The target is protease synthase and sporulation negative regulatory protein PAI 1 from Bacteroidota.

Target sequence: MIVSFPHIETKQQITLLCEMASVIWKEAYRDLLSPAQIAYMLDLFFNPSVVDNQISEEHYVYHFITADGITAGFFGVQPRLKENSLFLSKIYLLQKFRGKGLFGQAMHKIIGIARENGLPVIRLQVNKNNTVAINAYIRSGFYIAGSDVFDIGSGYVMDDYIMEYVISR

Starting nanobody, numbered sequentially along the chain: QVQLAETGGGLVQPGGARTLSCAASESISRNYDLGWYRQAPGKPRELVAEIISYGRTFYGDSLKGRFTISRDNAANTVNLQMNNLAPEDTALYYCNAELISAYRDLNYWGQGTQVTVSS

Predicted starting complex, target first:
């Protein structure tokens, strides 16, 4: 299996990213969030103009995750130089590509990005009820560093763990 | 909705010291970047000091050593110790709290407190 991580830059790639996010979120968050909240958050975060602005103005870097030339998912990261950390904003796989080692390979790529930027910590947020994702991050060497409740607008909140991965020397 | 209230401003003699305090209306989580900014008449607002969520501190040019930012989580405040004040430090001093998250950025400003260093 040949795995690669094409950089996401074009409007066509951004559109595909947003379409994949819609499919993934409707499946992955079905039992965690209401349909109304899922729709609200998809429009807030996976609108093509929002993603384009993240890339052009907010220093986000997005990559597809491909397996044998087939797009299996994506991830998004943001160097946060003030915090001396890499923020892992998003990592998602289509359901049929899970359990094939792609998550681990994407994580190795993300760790490599942190090293290339001289960033000693990777940080992420994950809903406390998303035990599958939390366990996957723990297996990858993340630890729970804290928690908080994040106001996301329109009366919605996300009650999250903050997890960290320390880049080894 | 977080409200920030600055205290500790006023008139001070050159070479003097002053501590500014900023109280938040709600608990500010450790994930906020907290800072002090100032604006002198006819000048743009500029960074004085910032303490970010990871604990690193940043200071405006030539202010390090004279000014010290600190965070008191128990009191829910952020403080600015200012030493060896000069007339050029005369400004309206603003408290800022910024949360950058996976979801939404939140940014709150106080109304400011005036510090005037007599010439």

All structures and binding outcomes here are predictions, with no affinity measurements behind them.

## Y54F/R56H

In the nanobody's CDR2, Y54 rested against target R123, and R56 hydrogen-bonded to the backbone of target K82. The Y54F/R56H variant was a poorer predicted binder than the starting sequence and was set aside. Its binding mode could not be modelled reliably. Histidine may be too short to reach the K82 backbone, though the missing tyrosine hydroxyl could also have mattered.

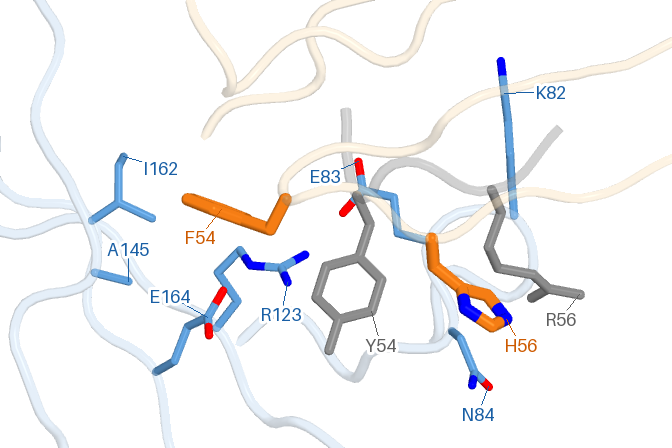
Y54F/R56H near target K82, E83, R123 and E164, with old side chains in gray, new ones in orange and target residues in blue. Each close-up shows one of several predicted models, with close polar atoms joined by dashes; the text goes by what most predictions agree on, which may be fewer bonds.

## N31S/S53L

Binder N31 in CDR1 hydrogen-bonded to target D148, while S53 in CDR2 only grazed target E83. Predicted affinity increased with N31S/S53L, which became the parent sequence.

S31 kept the D148 bond and also touched target F150, and L53 lay against target R123. Binder Y54 traded its packing on R123 for packing and a hydrogen bond with target E164, and binder D33 gained a salt bridge to target K82. Leucine plausibly covered the aliphatic stem of the arginine, but the two mutations' contributions could not be separated.

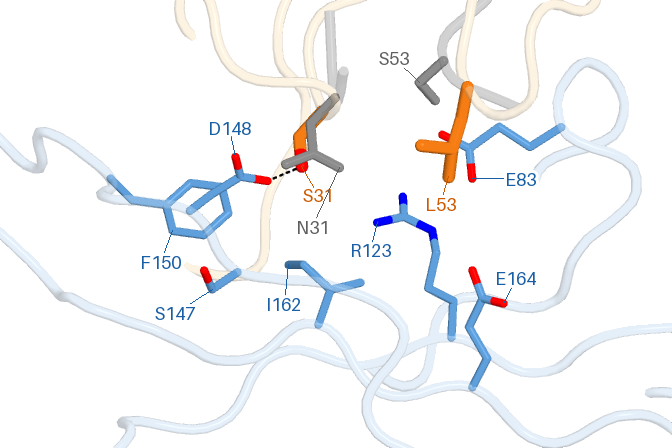
N31S/S53L with target E83, R123, D148, F150 and E164.

## S29A/S31H

The CDR1 serines S29 and S31 both hydrogen-bonded to target D148, and S31 also contacted target F150. S29A/S31H underperformed badly in silico, and no dependable complex emerged. Alanine has no hydroxyl to offer the aspartate, and histidine may have been too bulky for a site that had accepted asparagine and serine.

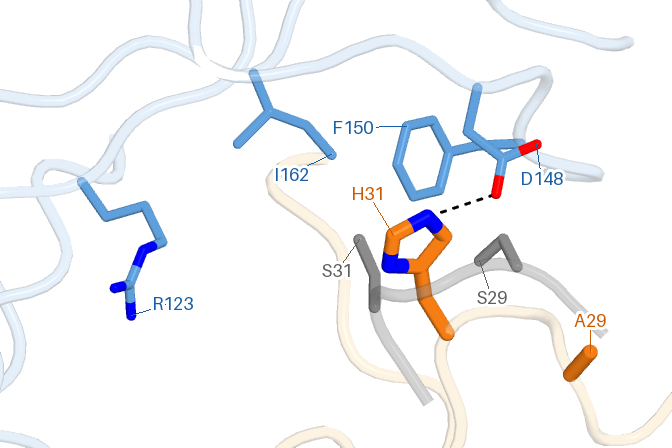
S29A/S31H beside target R123, D148 and F150.

## D33I

Binder D33 in CDR1 formed a salt bridge with target K82 but also sat near the like charge of target E83. D33I was expected to hurt binding, so the parent sequence stayed.

Isoleucine packed against both loop residues, and binder S31 gained a backbone hydrogen bond to target D148. However, packing was lost between binder I52 and target K82, binder Y54 and target E164, and binder R104 and target I152. Removing the repulsion apparently did not make up for placing a nonpolar group between charged side chains.

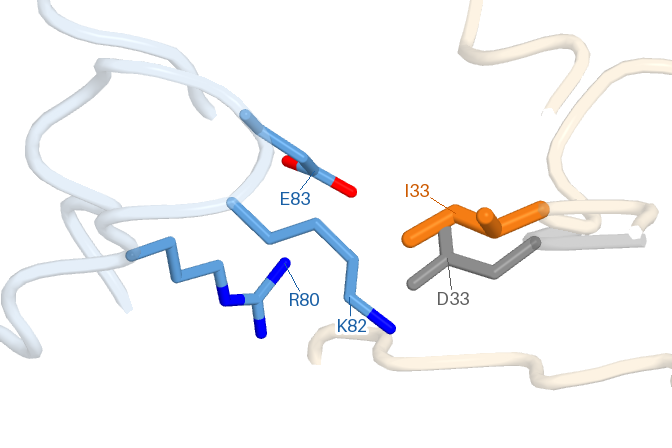
D33I next to target R80, K82 and E83.

## I52F/Y103E

Binder I52 in CDR2 leaned on target K82 and E83. Y103 in CDR3 nestled among target M41, F45, F150, I152, M158 and D160, hydrogen-bonding to the last of these. I52F/Y103E was a much poorer predicted binder, with no trustworthy placement on the target. A carboxylate would probably be unwelcome in a largely hydrophobic pocket that already holds an aspartate, and the larger residue at 52 may have added crowding.

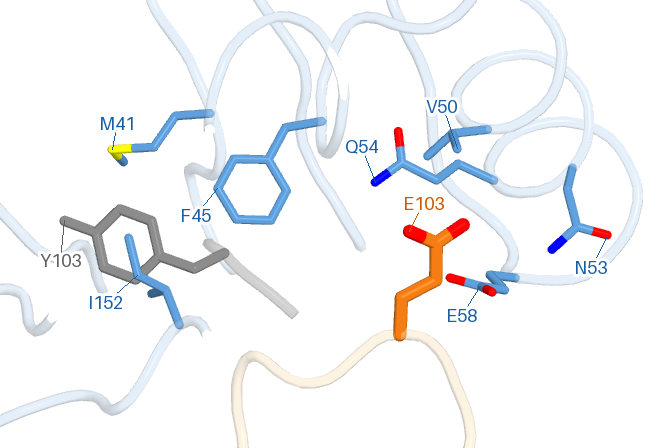
Y103E laid onto the parent's pose, with target M41, F45, E58 and I152.

## E50G/L106I

E50, in the binder's CDR2, made a salt bridge to target K82, whereas L106 in CDR3 had only glancing contact with target D151. Predicted affinity decreased sharply for E50G/L106I, and the complex was too uncertain to interpret. Glycine removed a whole side chain beside K82 and may have loosened the binder's strand. The branched isoleucine could equally have disturbed CDR3.

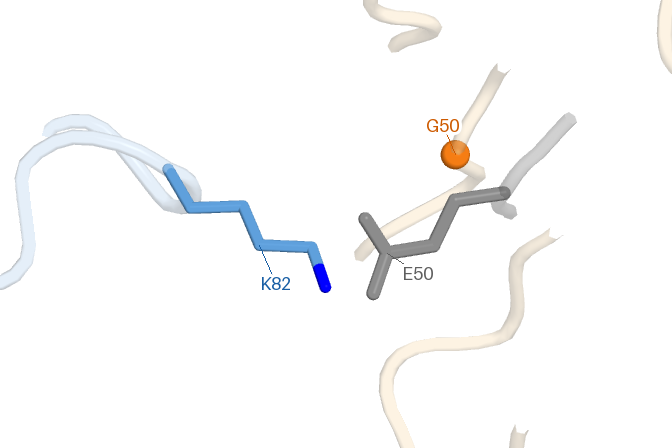
E50G opposite target K82.

## L99I/Y103I

Within the binder's CDR3, L99 packed against target F150, and Y103 filled the pocket between the helical M41 and F45 and the strand residues around D160. L99I/Y103I fell far short of the parent sequence in silico and gave no reliable structure. Both replacements were hydrophobic, so shape and hydrogen bonding probably mattered: isoleucine branches close to the backbone and supplies neither tyrosine's ring nor its hydroxyl.

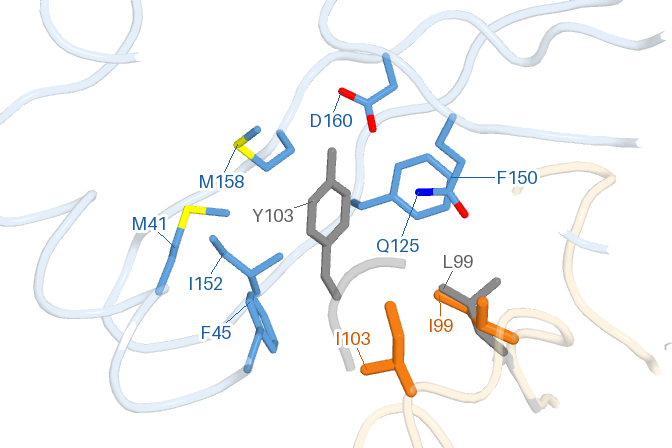
L99I/Y103I superimposed on the parent's pose, among target M41, F45, F150, I152 and D160.

## A102P/L106I

Binder A102 in CDR3 touched target F87 and Q125 and hydrogen-bonded to Q125 through its backbone; L106 just brushed target D151. A102P/L106I was expected to hurt severely, and its position on the target remained unresolved. Proline lacks an amide hydrogen and restricts the backbone, which could have disrupted the Q125 bond. L106I had now appeared in another heavily penalized variant, however, so it might share the blame.

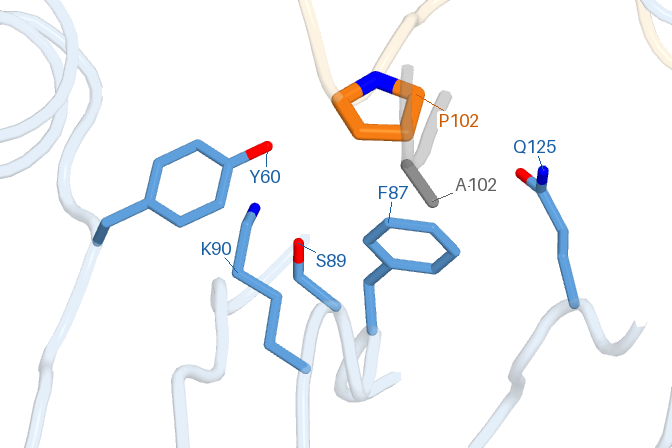
A102P placed on the parent's pose, near target F87, S89 and Q125.

## I52T

The side chain of binder I52 lay against the charged target loop residues K82 and E83. I52T outperformed the parent sequence in silico and replaced it.

Threonine kept those contacts. Binder D33 and Y54 now also packed against target E83, and the backbone of binder R30 hydrogen-bonded to target R123. Meanwhile, binder S29 lost its bond to target D148, and S31 its contact with target F150. A smaller, more polar residue may have let the neighboring side chains settle closer to the charged loop.

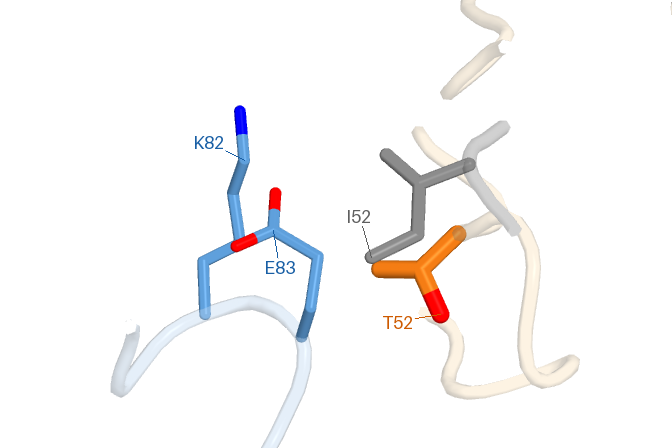
I52T against target K82 and E83.

## Y103K

Binder Y103 still occupied the hydrophobic pocket, hydrogen-bonded to target D160. With Y103K alone, predicted affinity dropped steeply and no credible complex was obtained. Lysine might in principle pair with D160, but a charged, flexible chain is probably a poor substitute for a ring among methionines and phenylalanines. This variant showed that changing position 103 was enough to cause a large predicted loss.

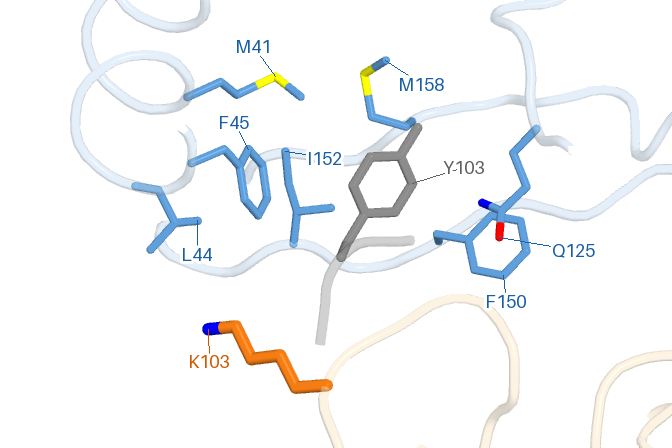
Y103K overlaid on the parent's pose, with target M41, F45, F150, I152 and M158.

## A102T

In the current parent sequence, binder A102 contacted target F87 and made a backbone hydrogen bond to target Q125. A102T left predicted affinity essentially unchanged and was not adopted.

Threonine preserved both interactions, packed against Q125 and hydrogen-bonded to target S89. Binder S31 regained contact with target F150, but binder D105 came near the like-charged target E58, possibly offsetting the gains. The site seemed to have room for a small polar group.

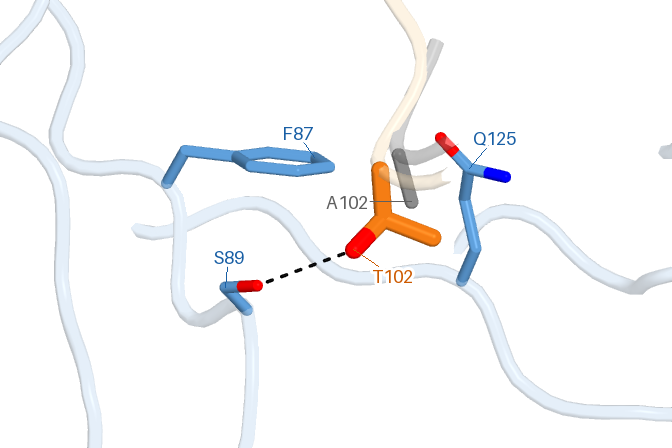
A102T with target F87, S89 and Q125.

## S101T

Binder S101 in CDR3 sat against the ring of target F150. The S101T variant was a poorer predicted binder and was dropped. Threonine kept that contact and even added a backbone hydrogen bond to target R80, so the contacts did not explain the decline.

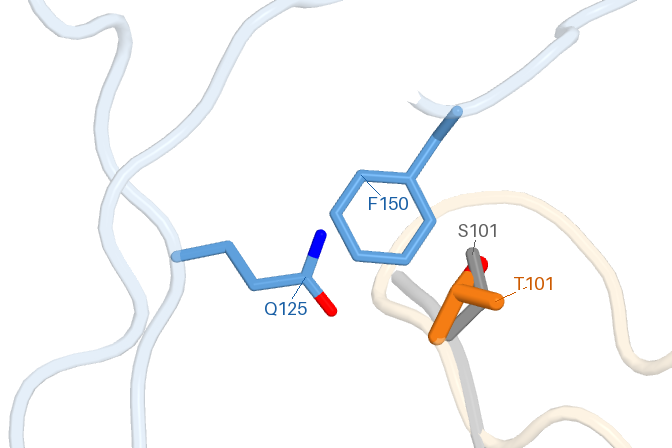
S101T beside target Q125 and F150.

## L99F

Binder L99 also rested on target F150. L99F underperformed by a wide margin in silico, leaving no well-defined binding mode. Although an aromatic partner for F150 looks attractive, the larger, rigid ring may not have fitted. This position may need leucine's particular shape, consistent with the earlier variant carrying L99I.

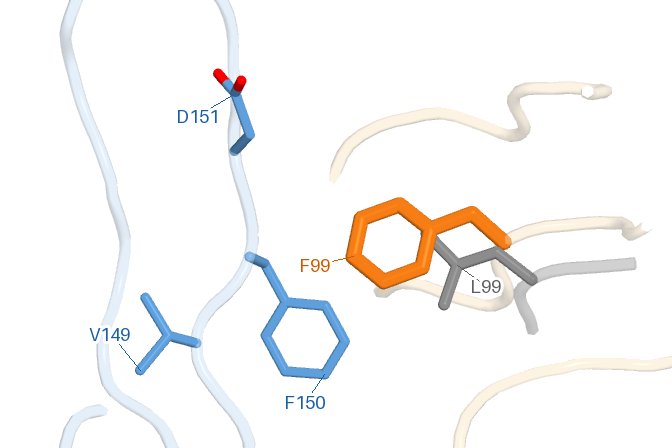
L99F near target V149, F150 and D151.

## F58R/Y103F

Binder F58, at the end of CDR2, packed against target K82, while the hydroxyl of Y103 bonded to target D160. Predicted affinity decreased greatly with F58R/Y103F, and the complex could not be placed with confidence. Phenylalanine at 103 kept the ring but would leave D160 without its partner, and arginine at 58 put a positive charge near a lysine. Either could account for the result.

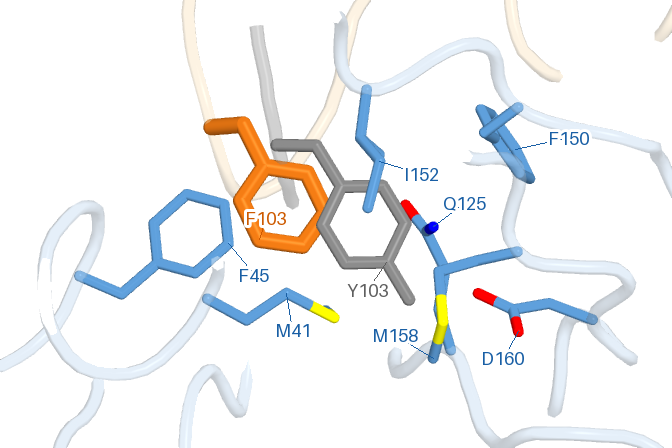
Y103F laid over the parent's pose, surrounded by target M41, F45, F150, M158 and D160.

## Y54N/F58D

By this stage binder Y54 packed against target E83, S85 and E164 and hydrogen-bonded to R123 and E164. Binder F58 lay on target K82. Y54N/F58D was expected to hurt, and the parent sequence was retained.

N54 made only a hydrogen bond to the E83 backbone, and D58 found no stable partner despite the nearby lysine. Binder R56 lost its bond to the backbone of target L81, though S31 again touched target F150. The shorter polar residues probably could not cover the surface that the rings had.

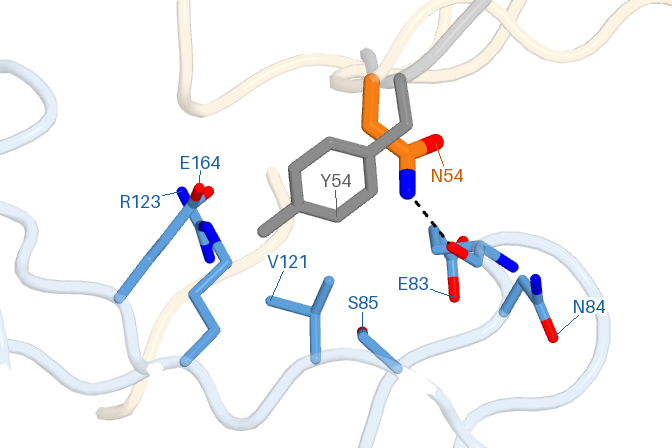
Y54N with target E83, S85, R123 and E164.

## D33N/Y54S

Binder D33 paired with target K82 while pressed against the like-charged E83, and Y54 spanned target E83, S85, R123 and E164. D33N/Y54S was a poorer predicted binder than the parent sequence.

N33 exchanged the salt bridge for a hydrogen bond to E83, whereas S54 scarcely reached the target. Binder E50 gained packing on K82, and T52 lost packing on E83. Losing the tyrosine's network was the likelier cause, although the mutations were not tested separately.

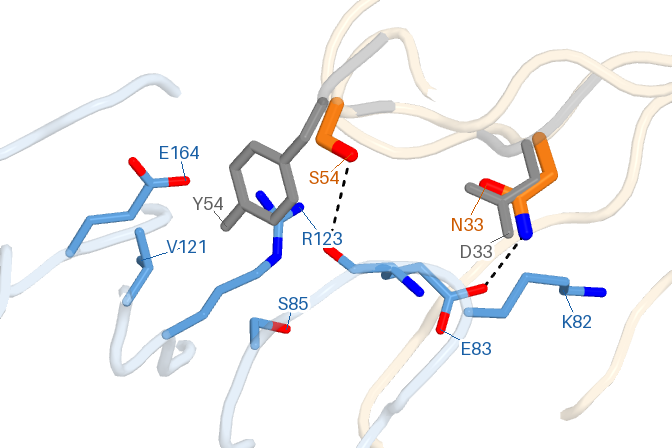
D33N/Y54S near target K82, E83, R123 and E164.

## R30W/E50Q

Binder R30 in CDR1 touched target A145 and hydrogen-bonded through its backbone to target R123, while E50 formed its salt bridge with target K82. R30W/E50Q performed on a par with the parent sequence in silico and was not carried forward.

W30 kept both interactions and extended onto target G146, but Q50 hardly contacted K82. Binder S31 picked up packing on target F150, and S101 a backbone bond to target R80. These gains may have balanced the lost salt bridge, or neither mutation may have mattered much.

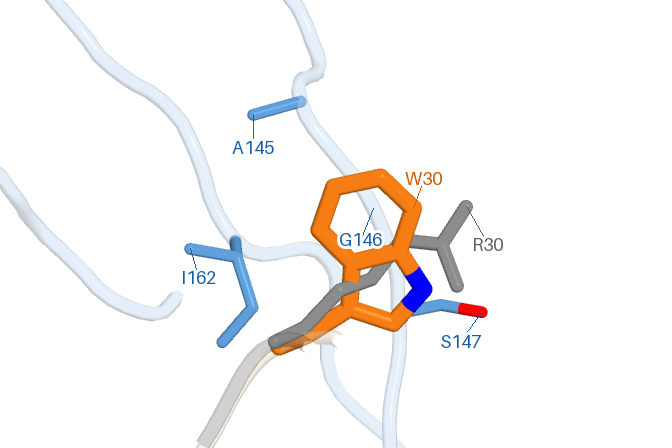
R30W along target A145, G146 and S147.

## D33N/A102N

Binder D33 lay between the attraction of target K82 and the repulsion of E83. A102 touched target F87, with its backbone bonded to Q125. Predicted affinity increased with D33N/A102N, and both mutations were kept.

N33 hydrogen-bonded to E83 and packed against it. N102 retained the alanine's interactions, packed on target S89 and hydrogen-bonded to both its side chain and its backbone. Binder E50 gained packing on K82, while binder E98 came near the like-charged E83. Relieving repulsion at 33 and engaging S89 more fully than threonine had could both have helped, but neither was isolated.

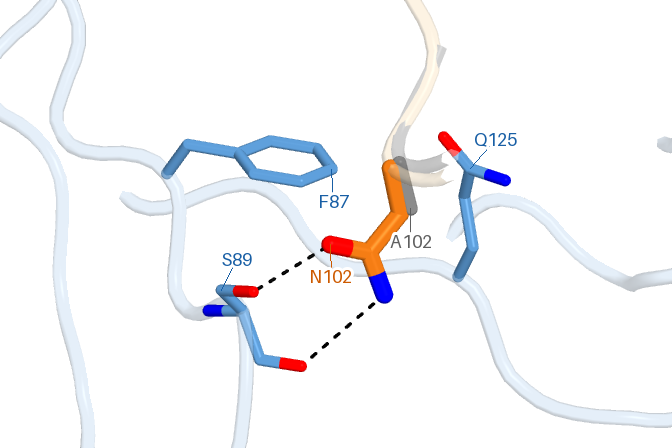
A102N with target F87, S89 and Q125.

## What the predictions favor

The best design carried N31S/D33N/I52T/S53L/A102N. It was a far better predicted binder than the starting nanobody, with a confidently modelled interface.

Final sequence: QVQLAETGGGLVQPGGARTLSCAASESISRSYNLGWYRQAPGKPRELVAEITLYGRTFYGDSLKGRFTISRDNAANTVNLQMNNLAPEDTALYYCNAELISNYRDLNYWGQGTQVTVSS

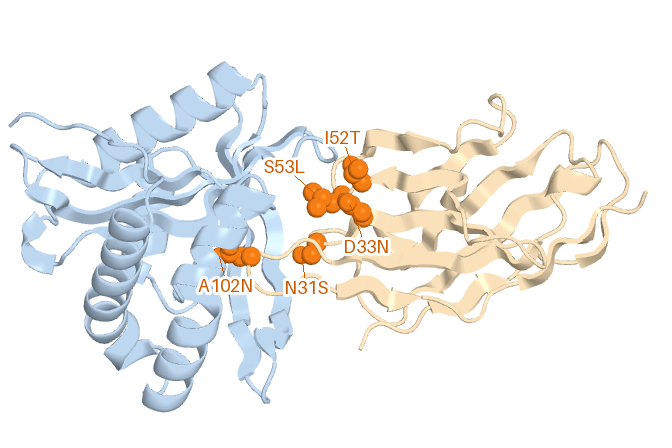
The final complex, with the target in pale blue, the binder in pale orange and the mutated side chains as orange spheres.

In CDR3, the predictions favor tyrosine at 103, with its ring in the pocket formed by target M41, F45, F150, I152 and M158 and its hydroxyl on D160. Every variant replacing it fared much worse, though only lysine was tested alone. They also favor leucine at 99 and serine at 101 against target F150, and a modest polar side chain at 102 that reaches target S89 while preserving the backbone bond to Q125.

At the target's K82–E83 loop, the preferred binder residues were compact and polar: asparagine at 33 and threonine at 52. Binder E50 and E98 paired with K82, F58 covered it, and R56 bonded to the loop's backbone. Nearby, the models favor leucine at 53 on target R123, tyrosine at 54 linking R123 and E164, and a small hydrogen-bonding residue at 31 for target D148.

The predictions argue against charge at binder position 103, extra bulk at 99, threonine at 101 and isoleucine at 33. Paired mutations also suggest avoiding short side chains at 54, histidine at 31, glycine at 50, proline at 102 and isoleucine at 106.